# Shaping a nanobody against a potassium uptake protein

The target is a potassium uptake protein from Actinomycetes, or possibly one domain of it. Its binding site consists of β-strands flanked by helices and loops.

Target sequence: MVIGLGRFGSSLAGELVSRGSEVLAIDSRPDVVQRHADELTHTAVADTTDPESLRQLGVPQFRRAVVAIGTDLEASILTTSLLADFGIPHIWAKATSRQHGRILERVGAHHVVLPEHDMGERVAHLVTGRMLDYIEIEEDFALVKTLTPDEAVDRALGESRLRSKYGVTVVGVKRPGEEFTYATADTVVRKGDILIVAGQKDQVEEFADIT

Starting nanobody: AVQLQASGGGFVQPGGSLRLSCAASGFTSSLKVMGWFRQAPGKEREFVSAIFSLGGTTYYADSVKGRFTISRDNSKNTVYLQMNSLRAEDTATYYCARARYLRLGDKGRLKPMDVWGQGTQVTVSS

Predicted structure:
């Protein structure tokens, strides 16, 4: 179930349908629902802050829900709280700020996402550094995709001692035209190889900047 | 072209039963929301029943709850209305309709219906 068909919610609902999931998509705005009605499997216009409306849609029977309400904080919080009261075991909620996310967790969201913040942070890393991709695991730990630094070229990773120098671990290597593989101390990297590197945010940023 | 054909109307005595059918053609996707409405002469068209595509969830007007049953056969693209314990006040032209999405409001779950079938007459009289 997906509640809120803004940019994030409609994209998510469409992707779930394309993957073969049966999705109930809900928004309080008739024009929004009408725009997506032919693309989505099951669509409804409802006030999701009204518990009787949710019962009439069969919402308490769902195991998974995504609250993708962005601009109306009251509706976001009330809807999330109602879903938790119904005992839905897996609730994802979109937050517009970390404070909003904390409130969503306290009212019963099991997973909170900040799509605009996370994408903005990802793009900032890409624009300002030599990162090819960036994935935050926790608030201060990340995986990054970067090019091989000159000091490691044509050397085994164990000889380069990147962990002791930079506090990072190379977990994967991709040579152009080949598949990713995991890395070992014996792995020899070459110019143009793509590395997957794990570590603290500051350390992986410092590592990416030497490339 | 999406088309709905309602059938199964007729004359019946009070307490009798009828089964209405609504066959759908020209749809390229699921039927979404299918519903039955009725209109007596000189009265506004009123909601009778609807069936939502998800889980076969059903909705009934209070005046028919417990007497009428809506169901669907997706293999035949057909929606049925089983009408039991008919009363004189059930006399009306019955219309089937389709909506692309379900709309819930303060009073219900029925608008907008975007495709309407031709009506079938139900007359309940001694």
């Amino acid at each position: 179930m997906v509640i809120g068909l803004g940019r994030f919610g409609s994209s998510l609902a469409g992707e779930l349908v394309s993957r073969g999931s049966e999705v109930l998509a809900i928004d309080s705005r008739p024009d929004v629902v009408q725009r997506h009605a032919d693309e989505l499997t099951h669509t409804a216009v409802a006030d999701t802050t009204d518990p009787e409306s949710l019962r009439q849609l069969g919402v308490p029977q769902f195991r998974r829900a995504v609250v993708a309400i962005g601009t109306d904080l009251e509706a976001s919080i009330l809807t999330t709280s109602l879903l938790a009261d119904f005992g839905i075991p897996h609730i994802w909620a979109k937050a517009t700020s970390r404070q909003h996310g904390r409130i969503l967790e306290r009212v019963g969201a099991h997973h909170v996402v900040l799509p605009e913040h996370d994408m903005g942070e990802r793009v900032a890393h890409l624009v300002t550094g030599r990162m090819l991709d960036y994935i935050e695991i926790e608030e201060d730990f990340a995986l990054v995709k970067t090019l091989t630094p000159d000091e490691a070229v044509d050397r085994a990773l164990g000889e380069s001692r990147l962990r002791s120098k930079y506090g990072v671990t190379v977990v994967g290597v991709k040579r152009p035209g080949e598949e990713f593989t995991y890395a070992t101390a014996d792995t020899v990297v070459r110019k143009g190889d793509i590395l997957i590197v794990a570590g603290q945010k500051d350390q992986v940023e410092e590592f990416a900047d030497i490339t | 072209a999406v088309q709905l054909q309602a059938s199964g109307g007729g004359f019946v005595q009070p307490g009798g039963s009828l089964r209405l059918s609504c066959a759908a053609s020209g749809f390229t996707s699921s039927l979404k929301v299918m519903g039955w409405f009725r209109q007596a002469p000189g009265k506004e068209r009123e909601f009778v029943s609807a069936i939502f595509s998800l889980g076969g969830t059903t909705y009934y007007a209070d005046s028919v709850k417990g007497r009428f049953t809506i169901s669907r056969d997706n293999s035949k693209n057909t929606v049925y209305l089983q009408m039991n314990s008919l009363r004189a006040e059930d006399t009306a032209t019955y219309y089937c309709a389709r909506a692309r999405y379900l709309r819930l409001g303060d009073k219900g779950r029925l608008k907008p219906m975007d495709v309407w079938g031709q009506g079938t007459q139900v007359t309940v009289s001694s």

Residues are numbered sequentially along each chain, without an antibody numbering scheme. Every complex here is a computed model, and every outcome is a prediction rather than a measurement.

At the start, the binder's CDR3 loop pairs its backbone with target Thr43 and Val45, while CDR2 gathers around target His42. Each round changes the best design so far, called the template.

## CDR3 along the target strand

Round 1 tries L102A, R103E and R109E on the target: probable impairment of modelled binding. In the template, binder Leu102 pairs with the target strand and covers its Ala44, while binder Arg103 lies against target Pro30 and Val45. Binder Arg109 has no steady partner. The variant cannot be placed reliably, so lost nonpolar surface and reversed charges are only possible explanations.

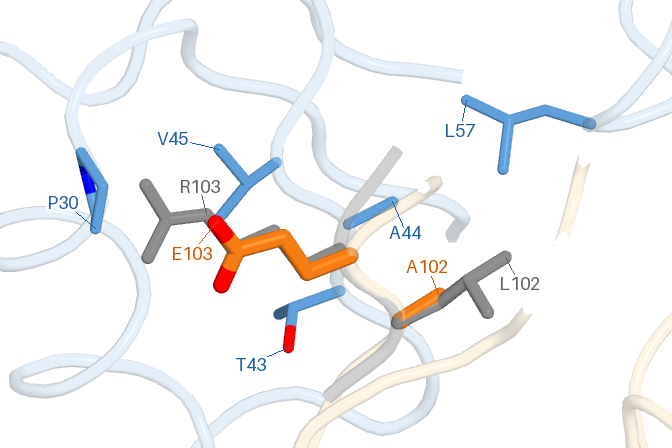
L102A and R103E near target Pro30, Thr43, Ala44 and Val45, with old side chains gray, new ones orange and target residues blue. These views use one predicted model apiece and draw its polar contacts as dashes; some don't hold up in repeat predictions, and the text doesn't count them.

After R100N and R103Y in round 2, predicted affinity is higher. Binder Asn100 replaces arginine's salt bridge to target Asp38 with a hydrogen bond, and gives up a bond to the target's Gln34 backbone. Binder Tyr103 still meets target Pro30 and Val45, a nonpolar patch that plausibly suits a ring better than a charged chain. Neither change can be credited alone, and both enter the template.

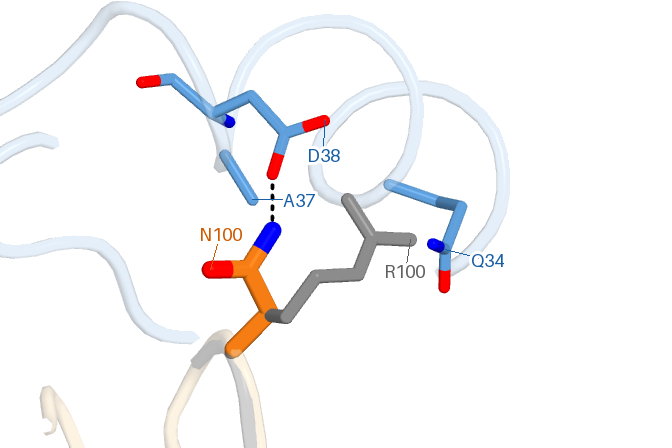
R100N beside target Gln34, Ala37 and Asp38.

## CDR2 and the neighboring nonpolar patches

In round 3, F52L with S53K is a large predicted loss for binding. Binder Phe52 rests against target Leu24 and His42 in the template, and binder Ser53 hydrogen-bonds to that histidine. The variant has no dependable placement, but removing a ring and replacing a small polar group with a long, charged one may spoil a close fit.

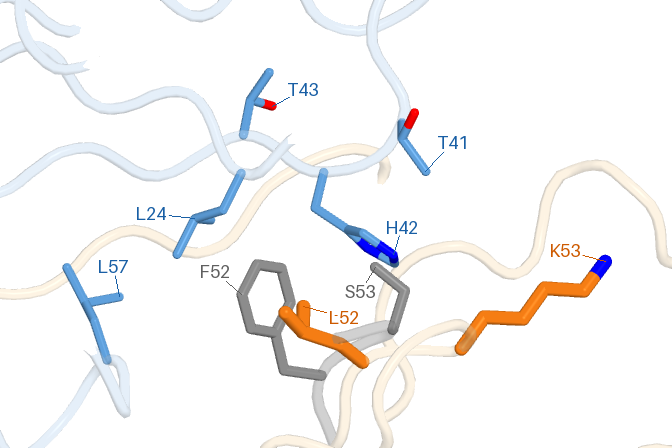
F52L and S53K near target Leu24, Thr41 and His42.

Round 4's pair, G55L and T57L, seems to enhance predicted affinity. Binder Thr57 only grazes target Gln56, whereas the new leucine settles against the target's own Leu57. Binder Leu55 just brushes target Gln61. Elsewhere, binder Asn100 gains a backbone hydrogen bond to target Thr43. The hydrophobic leucine pairing is a plausible cause, though not an isolated one. Both changes are kept.

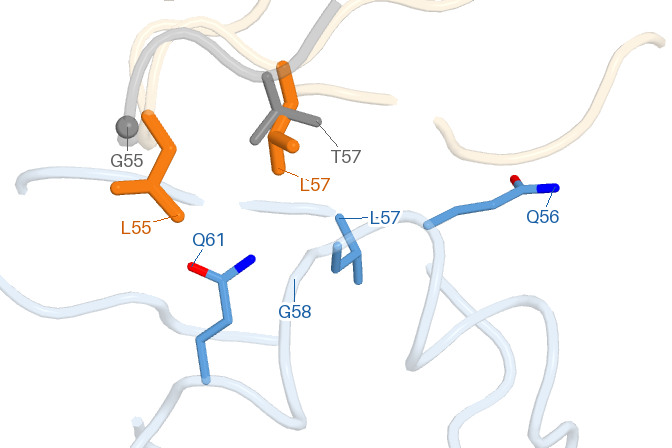
T57L and G55L near target Gln56, Leu57, Gly58 and Gln61.

The round 5 variant, with L55V, Y59I and Y103N, is predicted to perform far worse than the template. Binder Ile59 cannot make tyrosine's hydrogen bond to the target's Gln56 backbone, and binder Asn103 keeps target Val45 but loses Pro30. Although binder Val55 reaches target His42, its neighbor Leu54 loses target Leu24 and Phe62. The damage appears spread over both loops.

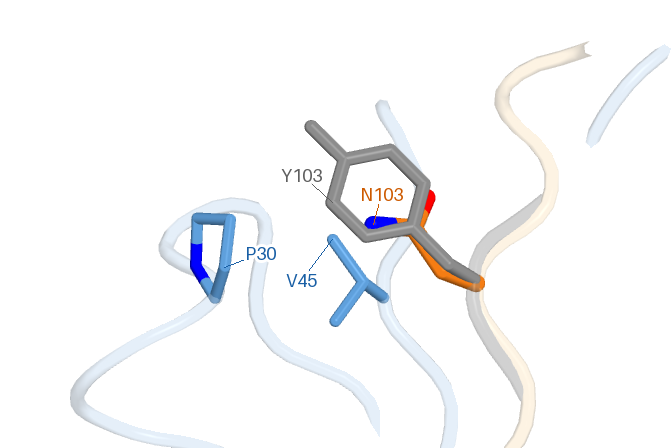
Y103N beside target Pro30 and Val45.

Introduce L54F and D106S in round 6, and you get essentially no shift in predicted binding. Binder Phe54 covers target Leu24, His42 and Phe62 as leucine does, although backbone hydrogen bonds from binder positions 54 and 100 disappear. Binder position 106 has no steady contact either way. The patch seems to tolerate a larger hydrophobe, but the template stays.

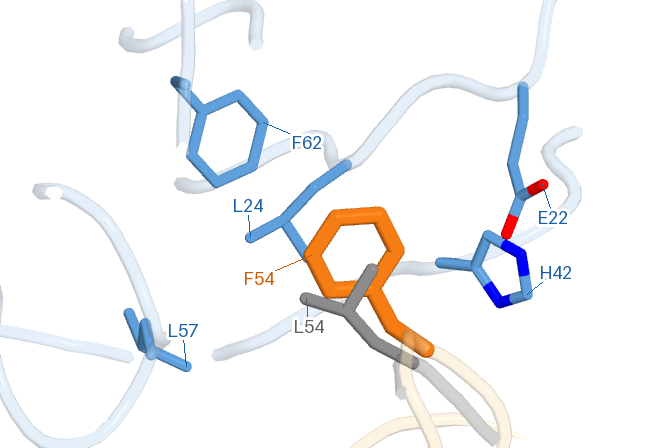
L54F among target Glu22, Leu24, His42 and Phe62.

Round 7 tries L54F and L104V: probable impairment of modelled binding. Binder Phe54 keeps leucine's contacts and adds target Glu22. Binder Val104 retains the backbone bond to target Val45 and still meets target Ala46, Ser53, Gln56 and Leu57. These contacts do not explain the decline, though comparison with round 6 suggests that the shorter valine fills its space less well.

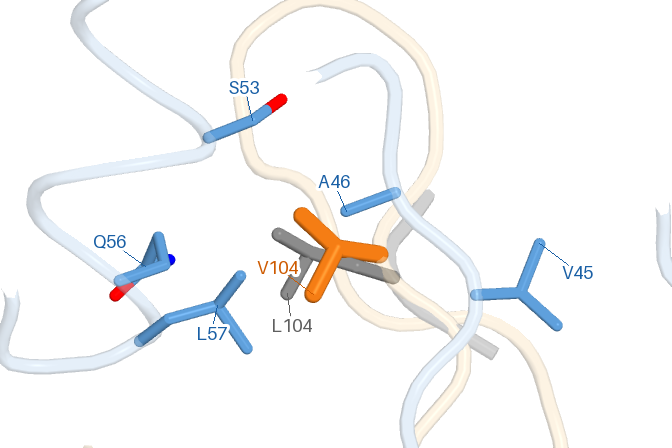
L104V among target Val45, Ala46, Ser53, Gln56 and Leu57.

## Around the target's Val33–Asp38 helix

After F52L and N100L in round 8, predicted affinity is far lower. Binder Leu52 loses target Leu24, and binder Ser53 loses its bond to target His42. Binder Leu100 stays against target Ala37, but the hydrogen bonds to target Asp38 and Thr43 vanish. Leucine offers nothing polar to a carboxylate, and a new bond from binder Tyr101 to target Gln34 apparently cannot offset these losses.

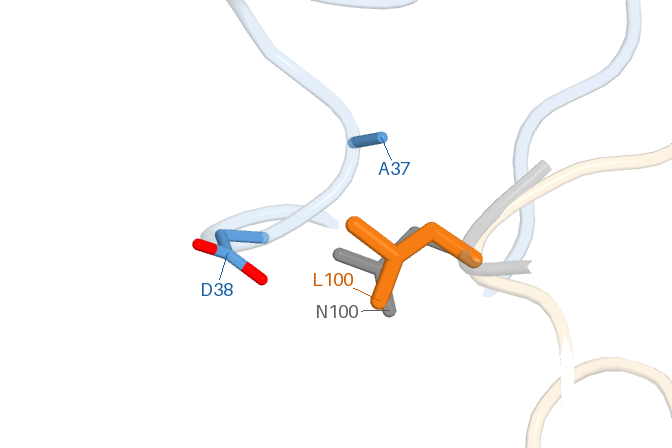
N100L beside target Ala37 and Asp38.

In round 9, combining Y59N, N100G and Y101L is a large predicted loss for binding. In the template, binder Tyr101 spans target Val33, Gln34, Ala37, Thr43 and Val45, bridging helix and strand, while binder Tyr59 and Asn100 supply hydrogen bonds. Shrinking all three probably removes too much support, although the variant's position is too uncertain to interpret.

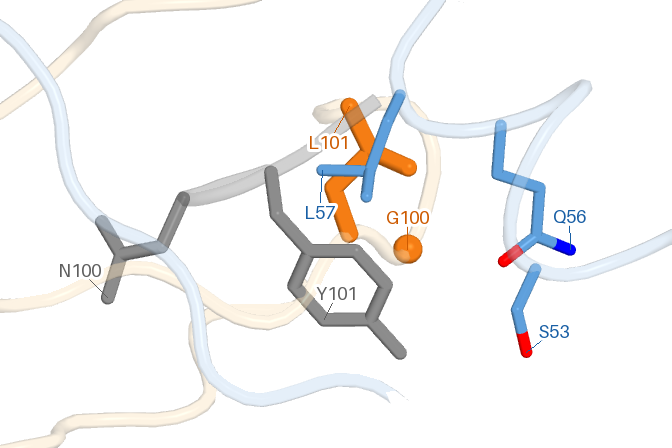
Y101L and N100G, with the old binder laid onto the new pose, near target Ser53, Gln56 and Leu57.

Round 10's K32H and L57T seem to diminish predicted affinity sharply. In CDR1, Lys32 hydrogen-bonds to the target backbone at Ala37 and Leu40, whereas the shorter histidine engages target Thr41. Binder Thr57 gives up target Leu57 and merely skims target Gln56. Either the reduced reach or the lost hydrophobic contact could be responsible.

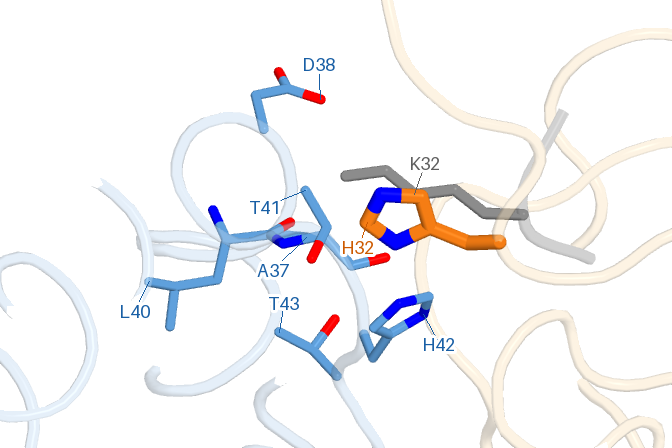
K32H near target Ala37, Leu40 and Thr41.

The round 11 variant, with Y101F and K111L, is predicted to perform worse than the template. Binder Phe101 keeps all of tyrosine's partners. Binder position 111 loses a faint touch on target Pro30, and binder Leu104 loses target Ser53. The missing hydroxyl or lysine charge may matter, but the contacts leave the cause unclear.

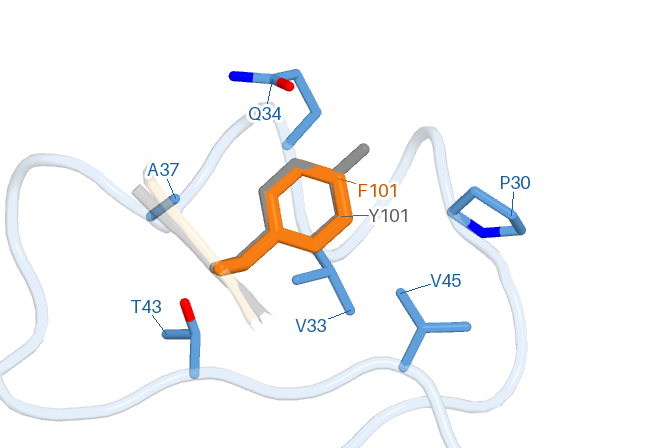
Y101F among target Val33, Gln34, Ala37, Thr43 and Val45.

## The target's His42 patch and the interface rim

Introduce L31N, L54F and R109M in round 12, and you get an improvement in predicted binding. Binder positions 31 and 109 make no steady contact before or after, and binder Phe54 has the same partners as leucine. Binder Lys32 shifts its bonding to the target's Thr41 backbone, while binder Asn100 loses its bond to target Thr43. None of this clearly explains the gain. Since earlier L54F variants do not improve, the other changes may help indirectly, perhaps through loop shape. All three join the template.

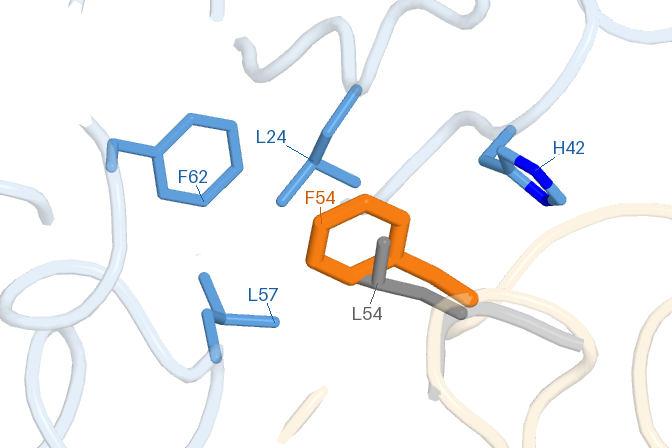
L54F among target Leu24, His42, Leu57 and Phe62.

Round 13 tries F54N and L55N: probable severe impairment of modelled binding. Binder Asn54 still touches target His42, but loses the backbone hydrogen bond to it and all contact with target Leu24 and Phe62. Binder Asn55 only brushes the histidine, and binder Leu104 loses target Ser53 and Gln56. A small amide is probably a poor cover for this largely hydrophobic patch.

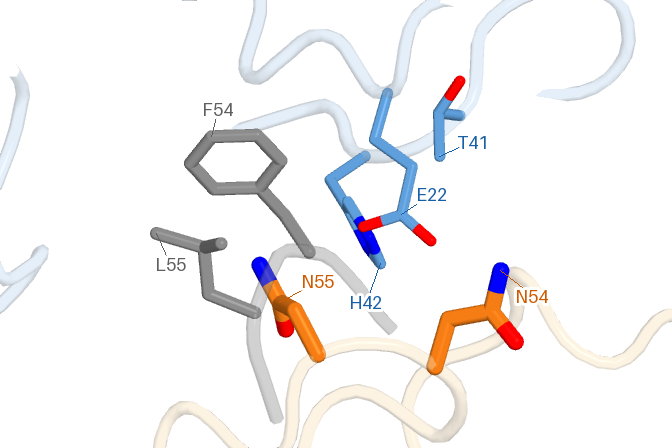
F54N and L55N, with the old binder laid onto the new pose, near target Glu22, Thr41 and His42.

## The helices on either side of the strand

After Y59S and Y103F in round 14, predicted affinity is far lower. Binder Phe103 preserves contact with target Pro30 and Val45, but binder Ser59 no longer reaches target Gln56. Binder Lys32 and Phe52 also lose target Thr41 and His42, respectively. Position 59 is the likelier cause: serine has a hydroxyl, but no ring to hold it out toward the target backbone.

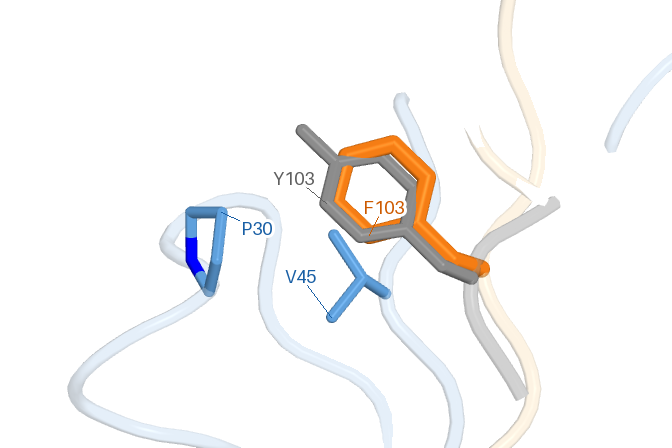
Y103F beside target Pro30 and Val45.

In round 15, L57T with N100R is a predicted loss for binding. Both changes restore starting residues. Binder Arg100 regains its salt bridge to target Asp38, while binder Thr57 again loses target Leu57. The salt bridge apparently does not make up for the lost packing, which fits the reading of rounds 4 and 10.

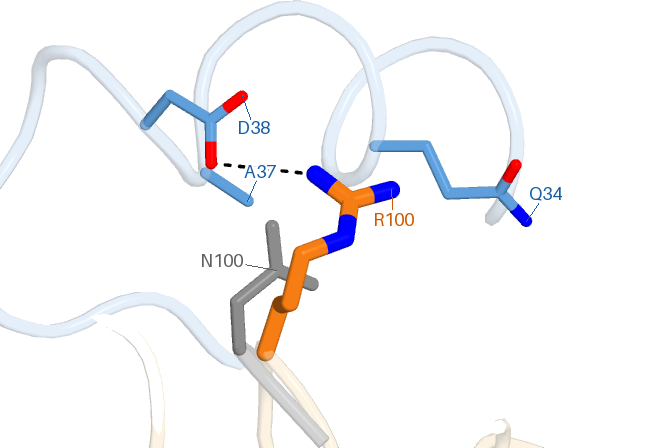
N100R beside target Gln34, Ala37 and Asp38.

Round 16's K32L, Y59L and L104V seem to diminish predicted affinity greatly. Binder Leu32 and Leu59 remain near the target, but their side chains cannot hydrogen-bond to its backbone at Thr41 and Gln56. Binder Val104 keeps leucine's partners. The two missing polar anchors are a plausible explanation, possibly compounded by valine's smaller size.

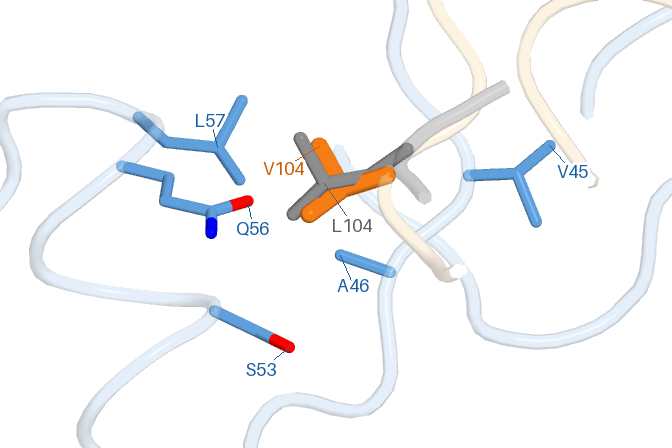
L104V near target Val45, Ala46, Ser53, Gln56 and Leu57.

## The whole interface

The best design is the template from round 12, carrying L31N, L54F, G55L, T57L, R100N, R103Y and R109M. It is predicted to bind far better than the start, and its interface is modelled with confidence.

Final sequence: AVQLQASGGGFVQPGGSLRLSCAASGFTSSNKVMGWFRQAPGKEREFVSAIFSFLGLTYYADSVKGRFTISRDNSKNTVYLQMNSLRAEDTATYYCARANYLYLGDKGMLKPMDVWGQGTQVTVSS

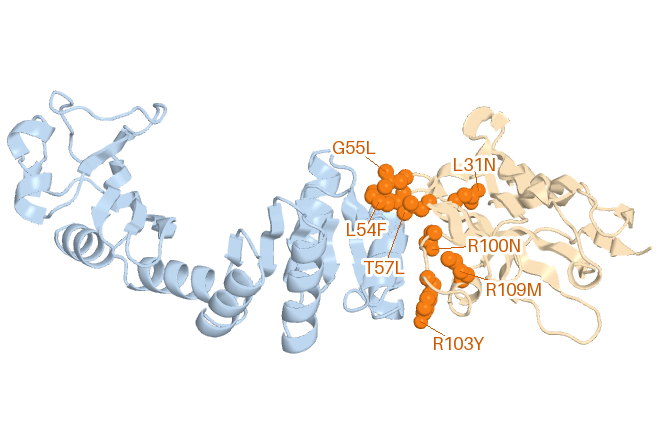
The final complex, with the target pale blue, the binder pale orange and side chains that differ from the start as orange spheres.

Because changes always come in groups, preferences at single positions are inferences. In CDR3, the predictions favor Leu102 and Leu104, whose backbones pair with the target strand while their side chains cover the adjacent surface. They also favor binder Tyr101 between helix and strand, a ring at binder position 103 over target Pro30 and Val45, and binder Asn100 as a polar partner for target Asp38.

In CDR2, they favor Phe52 and a large hydrophobe at position 54 over target Leu24 and His42, with binder Ser53 bonding to the histidine and binder Leu57 against target Leu57. Binder Tyr59 and CDR1's Lys32 supply the length and polar tips needed to reach the target backbone.

Designs fare worse in the predictions when those two anchors are shortened or made nonpolar, when hydrophobic contacts are handed to small polar residues, or when binder Phe52 or Leu104 is trimmed. The modelled site favors well-filled nonpolar patches with hydrogen bonds preserved around them.